How does a binder grip a surface that mixes greasy strand side chains with polar loops and exposed backbone? That is the problem posed by this site on PilP, a type IV pilus biogenesis protein from Eubacteriales. The binder is a 114-residue nanobody. All structures and binding outcomes here are computed, and none is measured.

Target sequence: MTKRMKLLMLTLGVLAVGTSAYAAKGDAGSSNDPLVTKSYVDSQIASVSGGGSTAKLESKLAAQEEMISVLTQEINALKQQSSSSYTVVTVPQGSSIVGAQGTEIIVRSGNGLVLASQGGGLQDMTEGTDLLAGSEVPKYHLVIVPREDGRGILATKDLIVMVRGGYNIQ

Starting nanobody: QVQLQESGGGLVQAGGSLRLSCAASGSTISDSFAGWYRQAPGKQREFVAISYEGVTDYAGSVKGRFTISRDNAKNTVYLQMNSLEPEDTAVYYCNVKNAGSNYWGQGTQVTVSA

Backbone model:
Amino acid sequence: MTKRMKLLMLTLGVLAVGTSAYAAKGDAGSSNDPLVTKSYVDSQIASVSGGGSTAKLESKLAAQEEMISVLTQEINALKQQSSSSYTVVTVPQGSSIVGAQGTEIIVRSGNGLVLASQGGGLQDMTEGTDLLAGSEVPKYHLVIVPREDGRGILATKDLIVMVRGGYNIQ
Amino acid sequence: QVQLQESGGGLVQAGGSLRLSCAASGSTISDSFAGWYRQAPGKQREFVAISYEGVTDYAGSVKGRFTISRDNAKNTVYLQMNSLEPEDTAVYYCNVKNAGSNYWGQGTQVTVSA
């Protein structure tokens, strides 16, 4: 009895245990349910729970796993929705690009000066410094607009920038 | 609310000089970008000059001929235009901007005859 249970536990331990719900529906281990053998789960629960309440614990576990699966899907959808690429934008000489909070700007060519607010200027993440009002924005630096209060870059020569996030040309 | 009033435009012969003034009222402009832009008939408004706390920059077409300056005590921005060419004919606009504010004057006509 004990040797056979150890052998079953070892055998199940070698089986590919399903992961969290990744895939579409179908069979056991369907889209919203990890590939886990029922025998393994029942064995682990029985060793902890001690019997009659195991069905309730299995129900609660399944509900929690379903909630985790739903939340994971929502997190992945939000990541995909918030994931964007850089857009190439031309800022004509004398115009400005004004960014939303957290907008990333990389100057590729041209020349621009920092439009700062009373709350400050832009953040140069590449150099690890603040860019103050009227400073030249270095080429190929990752620059962040820290707040949406009209900050940005005034083009003194036609700018070509890469932008990720909200912006307006003024 | 900032109001900008340009003056000093007019008719001048090629090679001549003009000095434009832009008087600001309603707020001080000492902490602002102050600049000049121009718009010729049928063209888009183009950059001429900008000034911020002693830093100046110019469009390539006017560099060496035009000089932007300001008098913060008078709350006024100037554009000295020398060696004027017929291609400088335009309405010249004063602009004062910071993050969150962008003010324009009504413009002053500059006409350069050959």
């Amino acid at each position: 009895m004990t040797k056979r249970m150890k052998l079953l536990m070892l055998t199940l331990g070698v089986l590919a245990v399903g992961t969290s719900a990744y895939a579409a529906k179908g069979d056991a281990g369907s889209s919203n349910d990890p590939l886990v053998t029922k025998s393994y789960v029942d064995s682990q629960i029985a060793s902890v729970s001690g019997g009659g309440s195991t069905a309730k614990l299995e129900s609660k576990l399944a509900a929690q796993e379903e909630m985790i699966s739903v939340l994971t899907q929502e997190i992945n959808a939000l990541k995909q929705q918030s994931s964007s690429s850089y857009t190439v934008v031309t800022v004509p000489q004398g115009s400005s690009i004004v960014g939303a909070q957290g907008t990333e700007i990389i100057v590729r060519s041209g020349n621009g000066l920092v439009l700062a607010s009373q709350g400050g200027g832009l953040q140069d993440m590449t150099e690890g410094t603040d860019l103050l009002a009227g400073s030249e924005v270095p080429k190929y630096h990752l620059v962040i607009v820290p707040r949406e209060d009209g900050r940005g870059i005034l083009a003194t020569k036609d700018l070509i920038v890469m932008v990720r996030g909200g912006y307006n040309i003024q | 609310q900032v109001q900008l009033q340009e003056s000093g435009g007019g008719l001048v012969q090629a090679g001549g000089s003009l000095r434009l003034s832009c008087a600001a009222s309603g707020s001080t402009i000492s902490d602002s970008f102050a600049g000049w832009y121009r718009q010729a008939p049928g063209k888009q408004r183009e950059f001429v000059a900008i000034s911020y706390e002693g830093v100046t920059d110019y469009a390539g077409s006017v560099k060496g001929r035009f000089t932007i300056s300001r008098d913060n005590a008078k709350n006024t921005v100037y554009l000295q235009m020398n060696s004027l060419e017929p291609e400088d004919t335009a309405v010249y606009y004063c602009n004062v901007k910071n993050a969150g504010s962008n003010y324009w004057g009504q413009g002053t006509q500059v006409t350069v005859s050959a």

Numbering is sequential along each chain, with no antibody scheme applied. Each round makes its swaps in the parent, the best nanobody so far, and is judged against it.

## Round 1: Tyr58

Problem: Binder Tyr58, in CDR2, only grazes target Gln93. After Tyr58→Phe, how well is the nanobody predicted to bind?

Solution: Probably about as well as before, and the parent stays. Phe58 has no lasting contact with the target, and the lost hydroxyl seems to matter little.

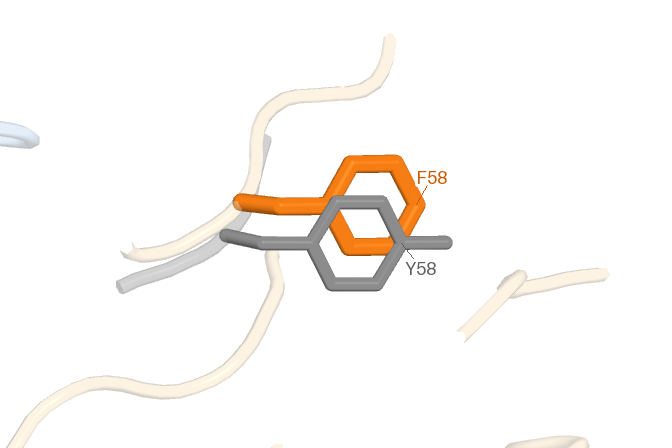
Tyr58→Phe, with the old side chain gray and the new one orange; target residues, blue in other close-ups, are too distant to draw. In every panel, a dashed line is a polar contact in that particular model; the text goes by what most predictions agree on, which may be fewer bonds.

## Round 2: Asn98

Problem: Binder Asn98, in CDR3, brushes target Leu115. Does Asn98→Gln send predicted binding up, down or leave it flat?

Solution: Down, so the swap is dropped. Gln98 finds no stable partner, and neighboring Ala99 loses its backbone hydrogen bond to target Ala116 and its packing against target Ser117 and Gly150. The longer amide may unsettle the loop.

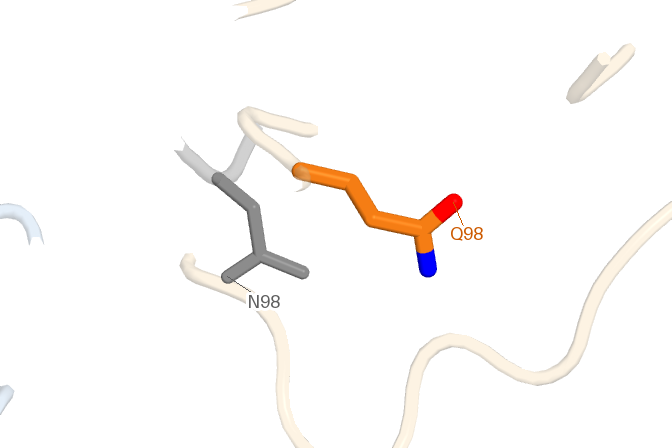
Asn98→Gln, with no target residue near enough to draw.

## Round 3: Ile50 and Gly100

Problem: Binder Ile50, in CDR2, rests on target Leu154, while Gly100, in CDR3, skims target Asp149 and Gly150. Say what Ile50→Phe + Gly100→Asp does to the modelled interaction.

Solution: It loosens it greatly, leaving no reliable bound arrangement, and the parent stays. The ring may crowd target Leu154, or the new acid may repel target Asp149; the two effects cannot be separated.

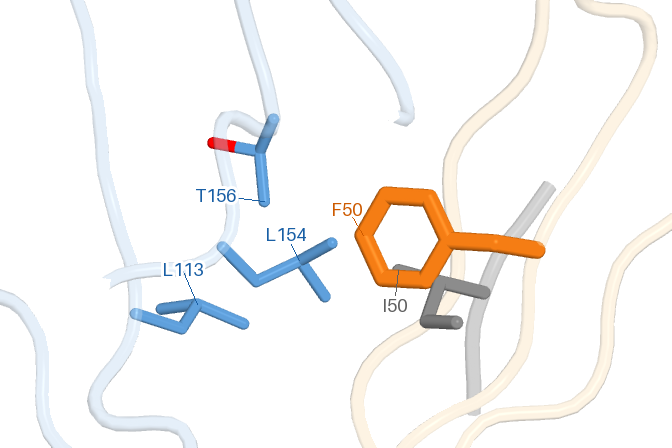
Ile50→Phe beside target Leu113, Leu154 and Thr156.

## Round 4: Val55 and Gly100

Problem: Binder Val55, in CDR2, has no regular target partner, and Gly100 skims target Asp149 and Gly150. What is the expected effect of Val55→Phe + Gly100→Glu?

Solution: It is expected to enhance binding, and this becomes the parent. Phe55 lies against target Leu113 and Thr156. Glu100 meets target Ser117 and Gln118, hydrogen bonding to the latter's backbone, although Ala99 loses contact with target Arg151. Both larger side chains reach more surface, so either could supply the gain.

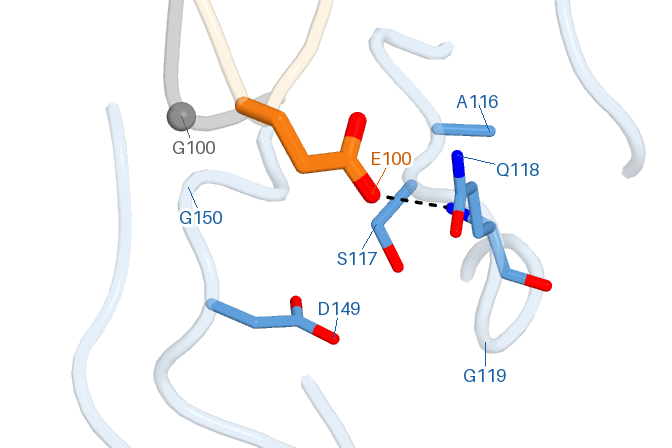
Gly100→Glu among target residues including Ser117, Gln118 and Asp149.

## Round 5: Asn98

Problem: Binder Asn98 now lightly touches target Leu115 and Ala116. Is Asn98→Pro likely to strengthen binding?

Solution: No, it is predicted to weaken it severely, and is discarded. No dependable complex emerges. Proline restricts the backbone and removes an amide hydrogen, which may distort CDR3 where it pairs with the target.

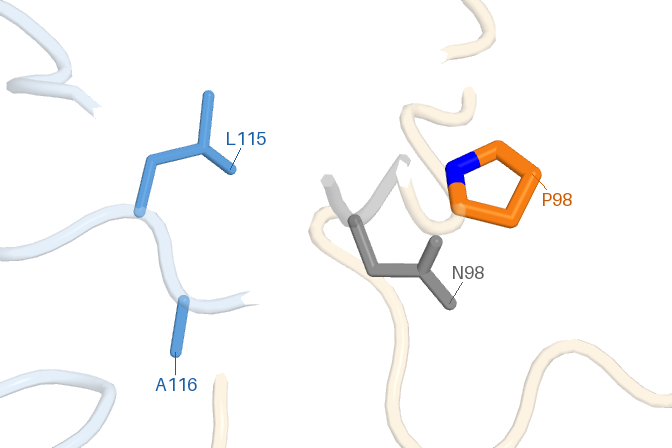
Asn98→Pro beside target Leu115 and Ala116.

## Round 6: Lys97 and Ala99

Problem: In CDR3, Lys97 hydrogen bonds to target Ser96 and lies against target Leu115 and Leu154. Ala99 pairs backbones with target Ala116 and touches target Ser117 and Gly150. After Lys97→Leu + Ala99→Arg, how well is the nanobody predicted to bind?

Solution: Probably far less well, so neither swap is kept. The binder cannot be placed with confidence. Leucine cannot make lysine's hydrogen bond, and arginine may be too bulky for alanine's place; either could be responsible.

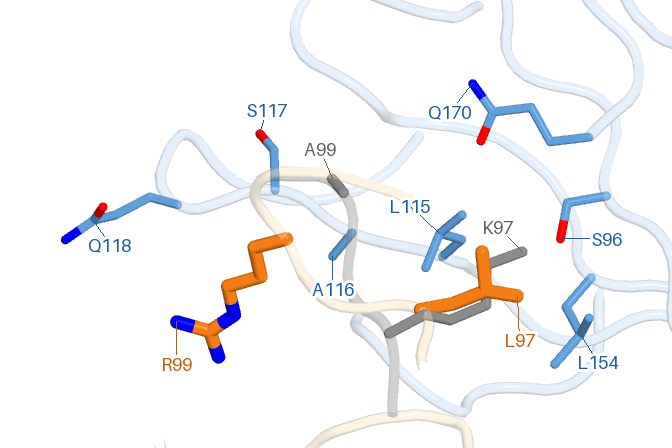
Lys97→Leu + Ala99→Arg with target residues including Ser96, Leu115, Ala116 and Leu154.

## Round 7: Phe33 and Glu100

Problem: Binder Phe33, in CDR1, covers target Leu113, Val114, Leu115 and Leu154. Glu100 touches target Ser117 and bonds to the backbone of target Gln118. Up, down or flat: where does Phe33→Leu + Glu100→Asn take computed binding?

Solution: Sharply down, with no trustworthy complex, and the parent stands. Leucine may cover the hydrophobic patch less fully, and the shorter asparagine may fall short of the target backbone.

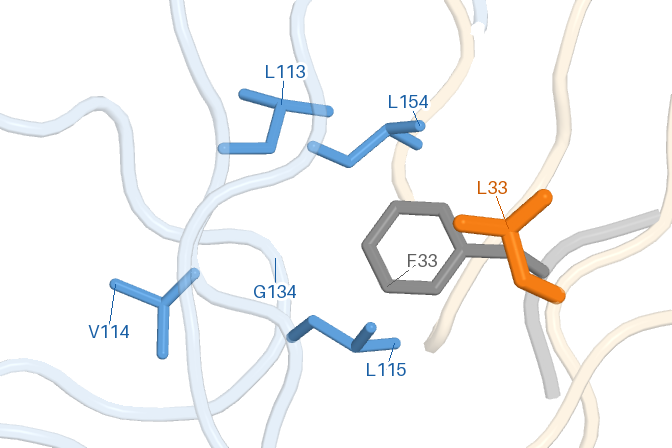
Phe33→Leu with target Leu113, Val114, Leu115, Gly134 and Leu154.

## Round 8: Asp57

Problem: Binder Asp57, in CDR2, sits against target Thr156 and forms a salt bridge with target Lys157. Say what Asp57→Asn does to the modelled interaction.

Solution: It loosens it greatly, and is rejected. Asn57 loses both partners and touches target Leu113 instead, suggesting that the binder shifts. Since the two side chains are similar in size, the lost charge is the likely cause.

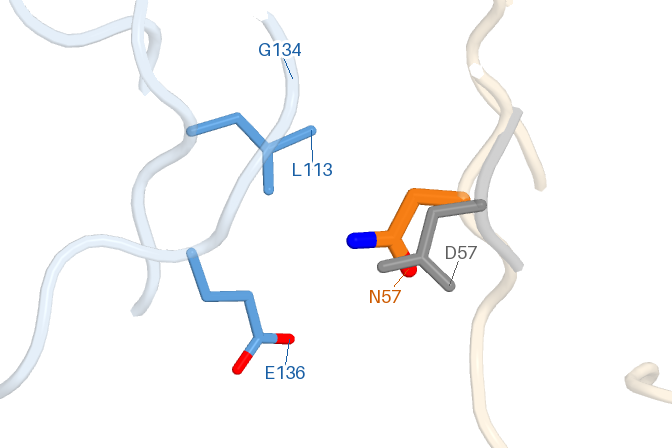
Asp57→Asn, with the old binder laid onto the new pose, near target Leu113, Gly134 and Glu136.

## Round 9: Ala59

Problem: Binder Ala59, in CDR2, just reaches target Gln93. In brief, what should Ala59→Tyr do to binding?

Solution: It is expected to diminish binding, so alanine stays. Tyr59 still only grazes target Gln93, and the contacts do not explain the loss.

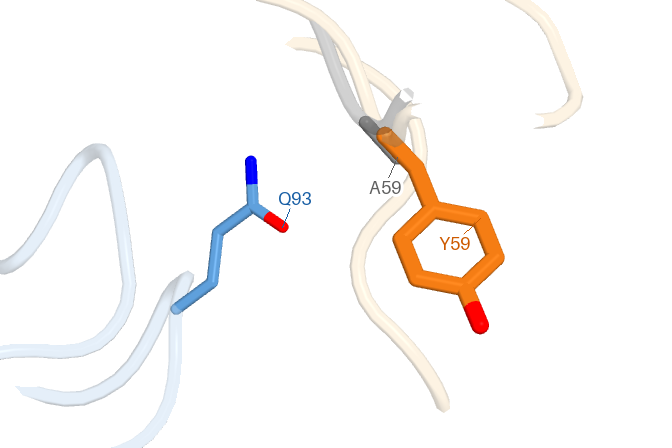
Ala59→Tyr beside target Gln93.

## Round 10: Tyr52 and Asp57

Problem: Binder Tyr52, in CDR2, rests on target Ala133 and Gly134, while Asp57 engages target Thr156 and Lys157. Is Tyr52→Arg + Asp57→Leu likely to strengthen binding?

Solution: No, predicted binding is much weaker, and the parent stays. Arg52 keeps only target Ala133, and Leu57 touches target Thr156 without a salt bridge. Phe33 also loses target Val114, and Phe55 loses target Thr156. Losing the acid fits round 8, but losing the ring may contribute too.

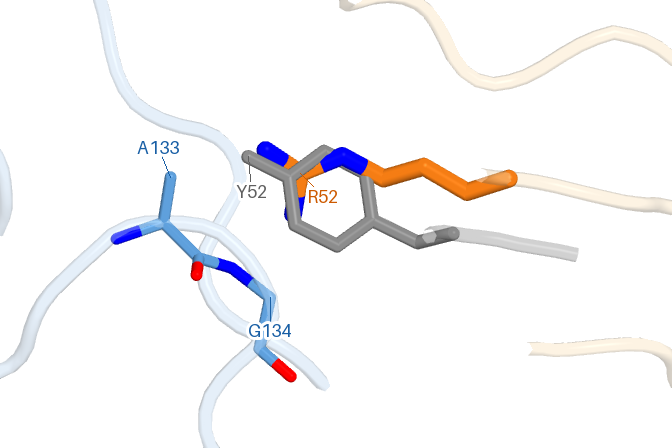
Tyr52→Arg beside target Ala133 and Gly134.

## Round 11: Tyr52 and Asn98

Problem: Binder Tyr52 lies on target Ala133 and Gly134, and Asn98 brushes target Leu115 and Ala116. After Tyr52→Phe + Asn98→Arg, how well is the nanobody predicted to bind?

Solution: Probably better than before, and both swaps enter the parent. Phe52 keeps the same contacts, while Arg98 skims the target from Leu115 to Gln118. Lys97 gains a hydrogen bond to target Gln170, and Ala99 regains target Arg151. CDR3 may sit better, though neither swap is tested alone.

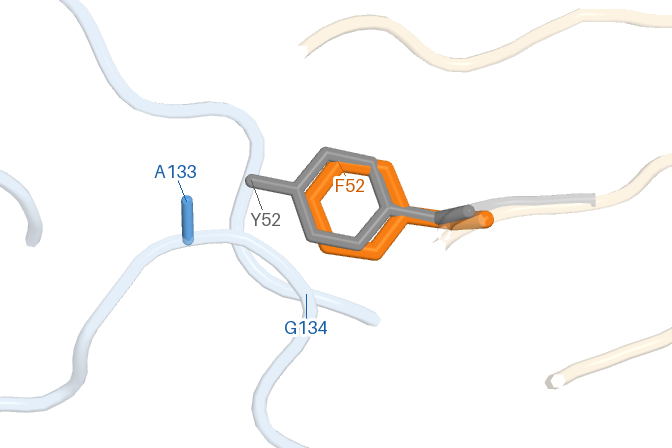
Tyr52→Phe beside target Ala133 and Gly134.

## Round 12: Phe52 and Arg98

Problem: Binder Phe52 covers target Ala133 and Gly134, and Arg98 runs lightly along target Leu115 to Gln118. Is predicted binding up, down or flat with Phe52→Tyr + Arg98→Asp?

Solution: Far down, so both are dropped. Tyr52 keeps the ring's contacts, but Asp98 grazes only target Leu115, and Ala99 loses target Arg151. Earlier parents tolerate Tyr52, which casts suspicion on the aspartate without proving it responsible.

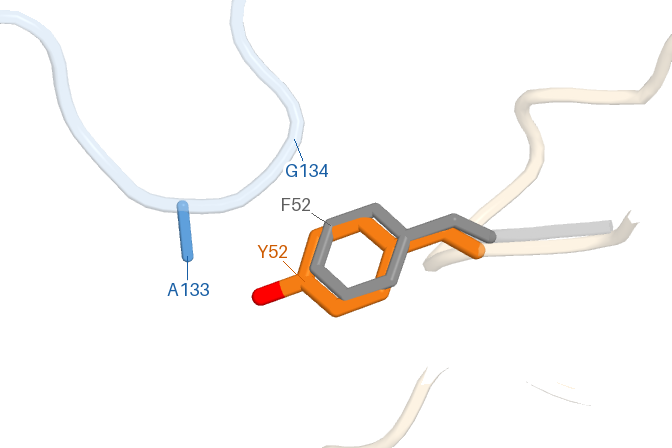
Phe52→Tyr beside target Ala133 and Gly134.

## Round 13: Ile50

Problem: Binder Ile50 leans on target Leu154. What is the expected effect of Ile50→Gln?

Solution: It is expected to diminish binding greatly, and isoleucine stays. Gln50 still touches target Leu154 and adds a hydrogen bond to the backbone of target Ala155. Asp57 gains one to target Gln93, while Lys97 trades its bond to target Gln170 for contact with target Leu154. These contacts do not explain the drop; burying a polar amide may cost more than the new bonds repay.

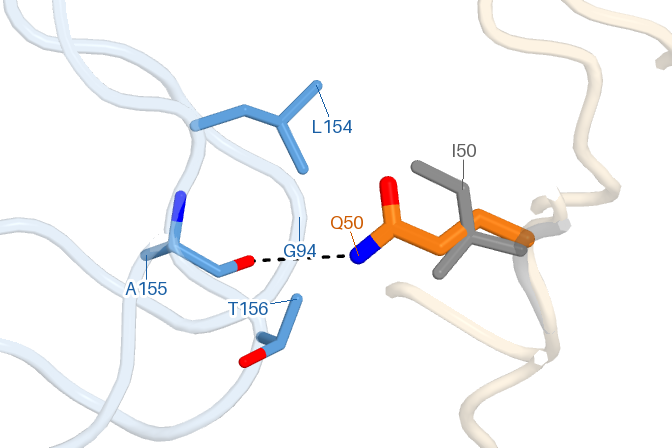
Ile50→Gln with target Gly94, Leu154, Ala155 and Thr156.

## Round 14: Phe33 and Ala59

Problem: Binder Phe33 spans target Leu113, Val114, Leu115 and Leu154, and Ala59 grazes target Gln93. Is Phe33→Lys + Ala59→Gly likely to strengthen binding?

Solution: No, it is predicted to weaken it drastically, and the parent stands. No reliable complex forms. A charge on the hydrophobic patch is a plausible cause, although glycine may also loosen CDR2.

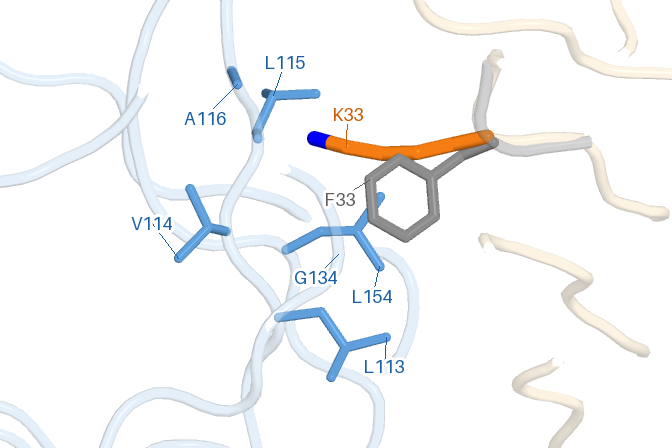
Phe33→Lys, with the variant laid onto the parent's pose, near target residues including Leu113, Val114, Leu115 and Leu154.

## Round 15: Arg98 and Ala99

Problem: Binder Arg98 skims target Leu115 to Gln118. Ala99 pairs backbones with target Ala116 and nestles among target Ala116, Ser117, Gly150 and Arg151. After Arg98→Asn + Ala99→Gly, how well is the nanobody predicted to bind?

Solution: Probably less well, so neither is kept. Gly99 retains the backbone bond but loses the packing, and Asn98 brushes only target Leu115 and Ala116. Lys97 loses target Gln170, though Glu100 gains packing against target Gln118. The missing methyl, the missing arginine or both may account for the decline.

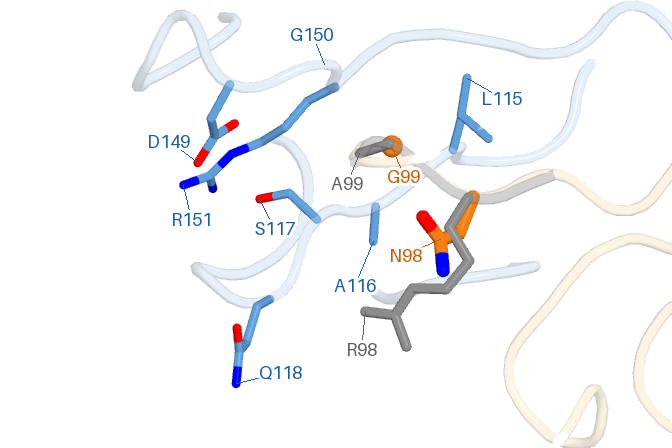
Arg98→Asn + Ala99→Gly with target residues including Ala116, Ser117, Gly150 and Arg151.

## Round 16: Asp57

Problem: Binder Asp57 forms a salt bridge with target Lys157. Up, down or flat: how does Asp57→Glu affect computed binding?

Solution: Up, and this becomes the parent. Glu57 rests against target Thr156, and the salt bridge no longer appears. The extra methylene may improve the fit while keeping a negative charge near target Lys157.

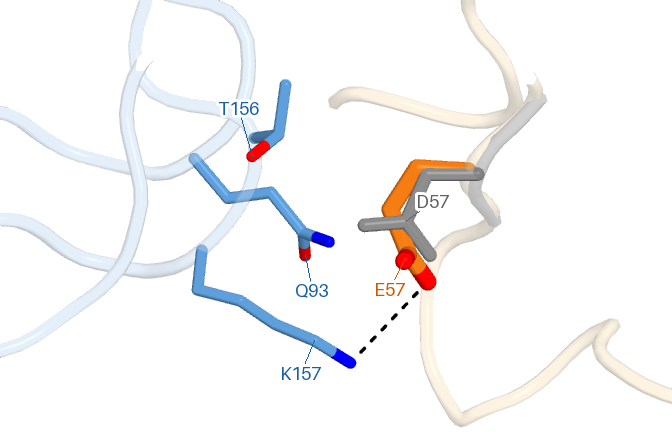
Asp57→Glu with target Gln93, Thr156 and Lys157.

## Round 17: Phe55 and Ala99

Problem: Binder Phe55 lies on target Leu113 and Thr156, and Ala99 bonds to target Ala116 beside target Ser117, Gly150 and Arg151. Say what Phe55→Thr + Ala99→Val does to the modelled interaction.

Solution: It loosens it greatly, leaving the binder's placement uncertain, and the parent stays. Threonine probably covers less surface than the ring, and branched valine may crowd the backbone pairing.

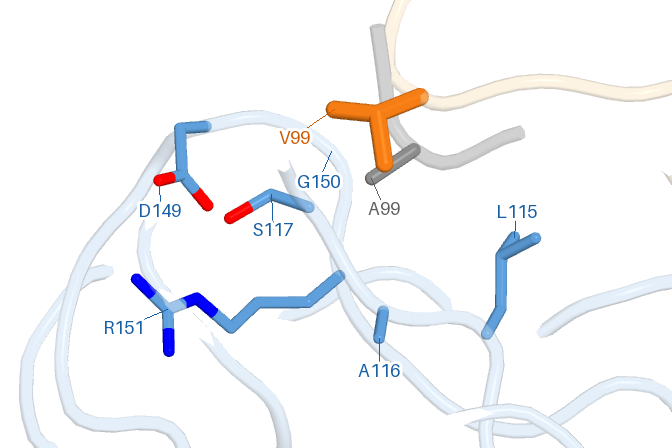
Ala99→Val with target residues including Ala116, Ser117, Gly150 and Arg151.

## What the predictions favor

The best design comes from round 16 and carries Tyr52→Phe + Val55→Phe + Asp57→Glu + Asn98→Arg + Gly100→Glu. It is predicted to bind far better than the start, with a confidently modelled interface.

Final nanobody: QVQLQESGGGLVQAGGSLRLSCAASGSTISDSFAGWYRQAPGKQREFVAISFEGFTEYAGSVKGRFTISRDNAKNTVYLQMNSLEPEDTAVYYCNVKRAESNYWGQGTQVTVSA

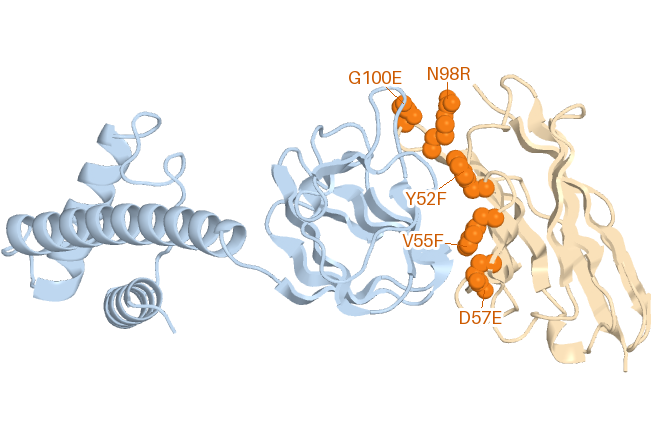
The final complex, with the target pale blue, the binder pale orange and side chains that differ from the start as orange spheres.

The predictions favor a hydrophobic center, with binder Phe33, Ile50 and Phe55 covering the strands around target Leu113, Leu115 and Leu154, and a ring at binder position 52 over target Ala133 and Gly134. Framework Tyr37 and Phe47, never varied, meet target Gly94, while binder Tyr58 makes a backbone hydrogen bond with target Gln93. Binder position 57 does best with an acid, preferably glutamate.

In CDR3, they favor alanine at 99, small enough to pair backbones with target Ala116 yet still able to pack. Around it, Lys97 lies on target Leu115, Arg98 skims the surface, and Glu100 reaches the backbone of target Gln118, although the evidence for all four comes from paired swaps.

They disfavor a neutral amide at binder position 57, glutamine at 50 or 98, proline at 98 and tyrosine at 59. Paired swaps also argue against aspartate at 98, extra bulk at 99 and removing the rings at 33, 52 or 55.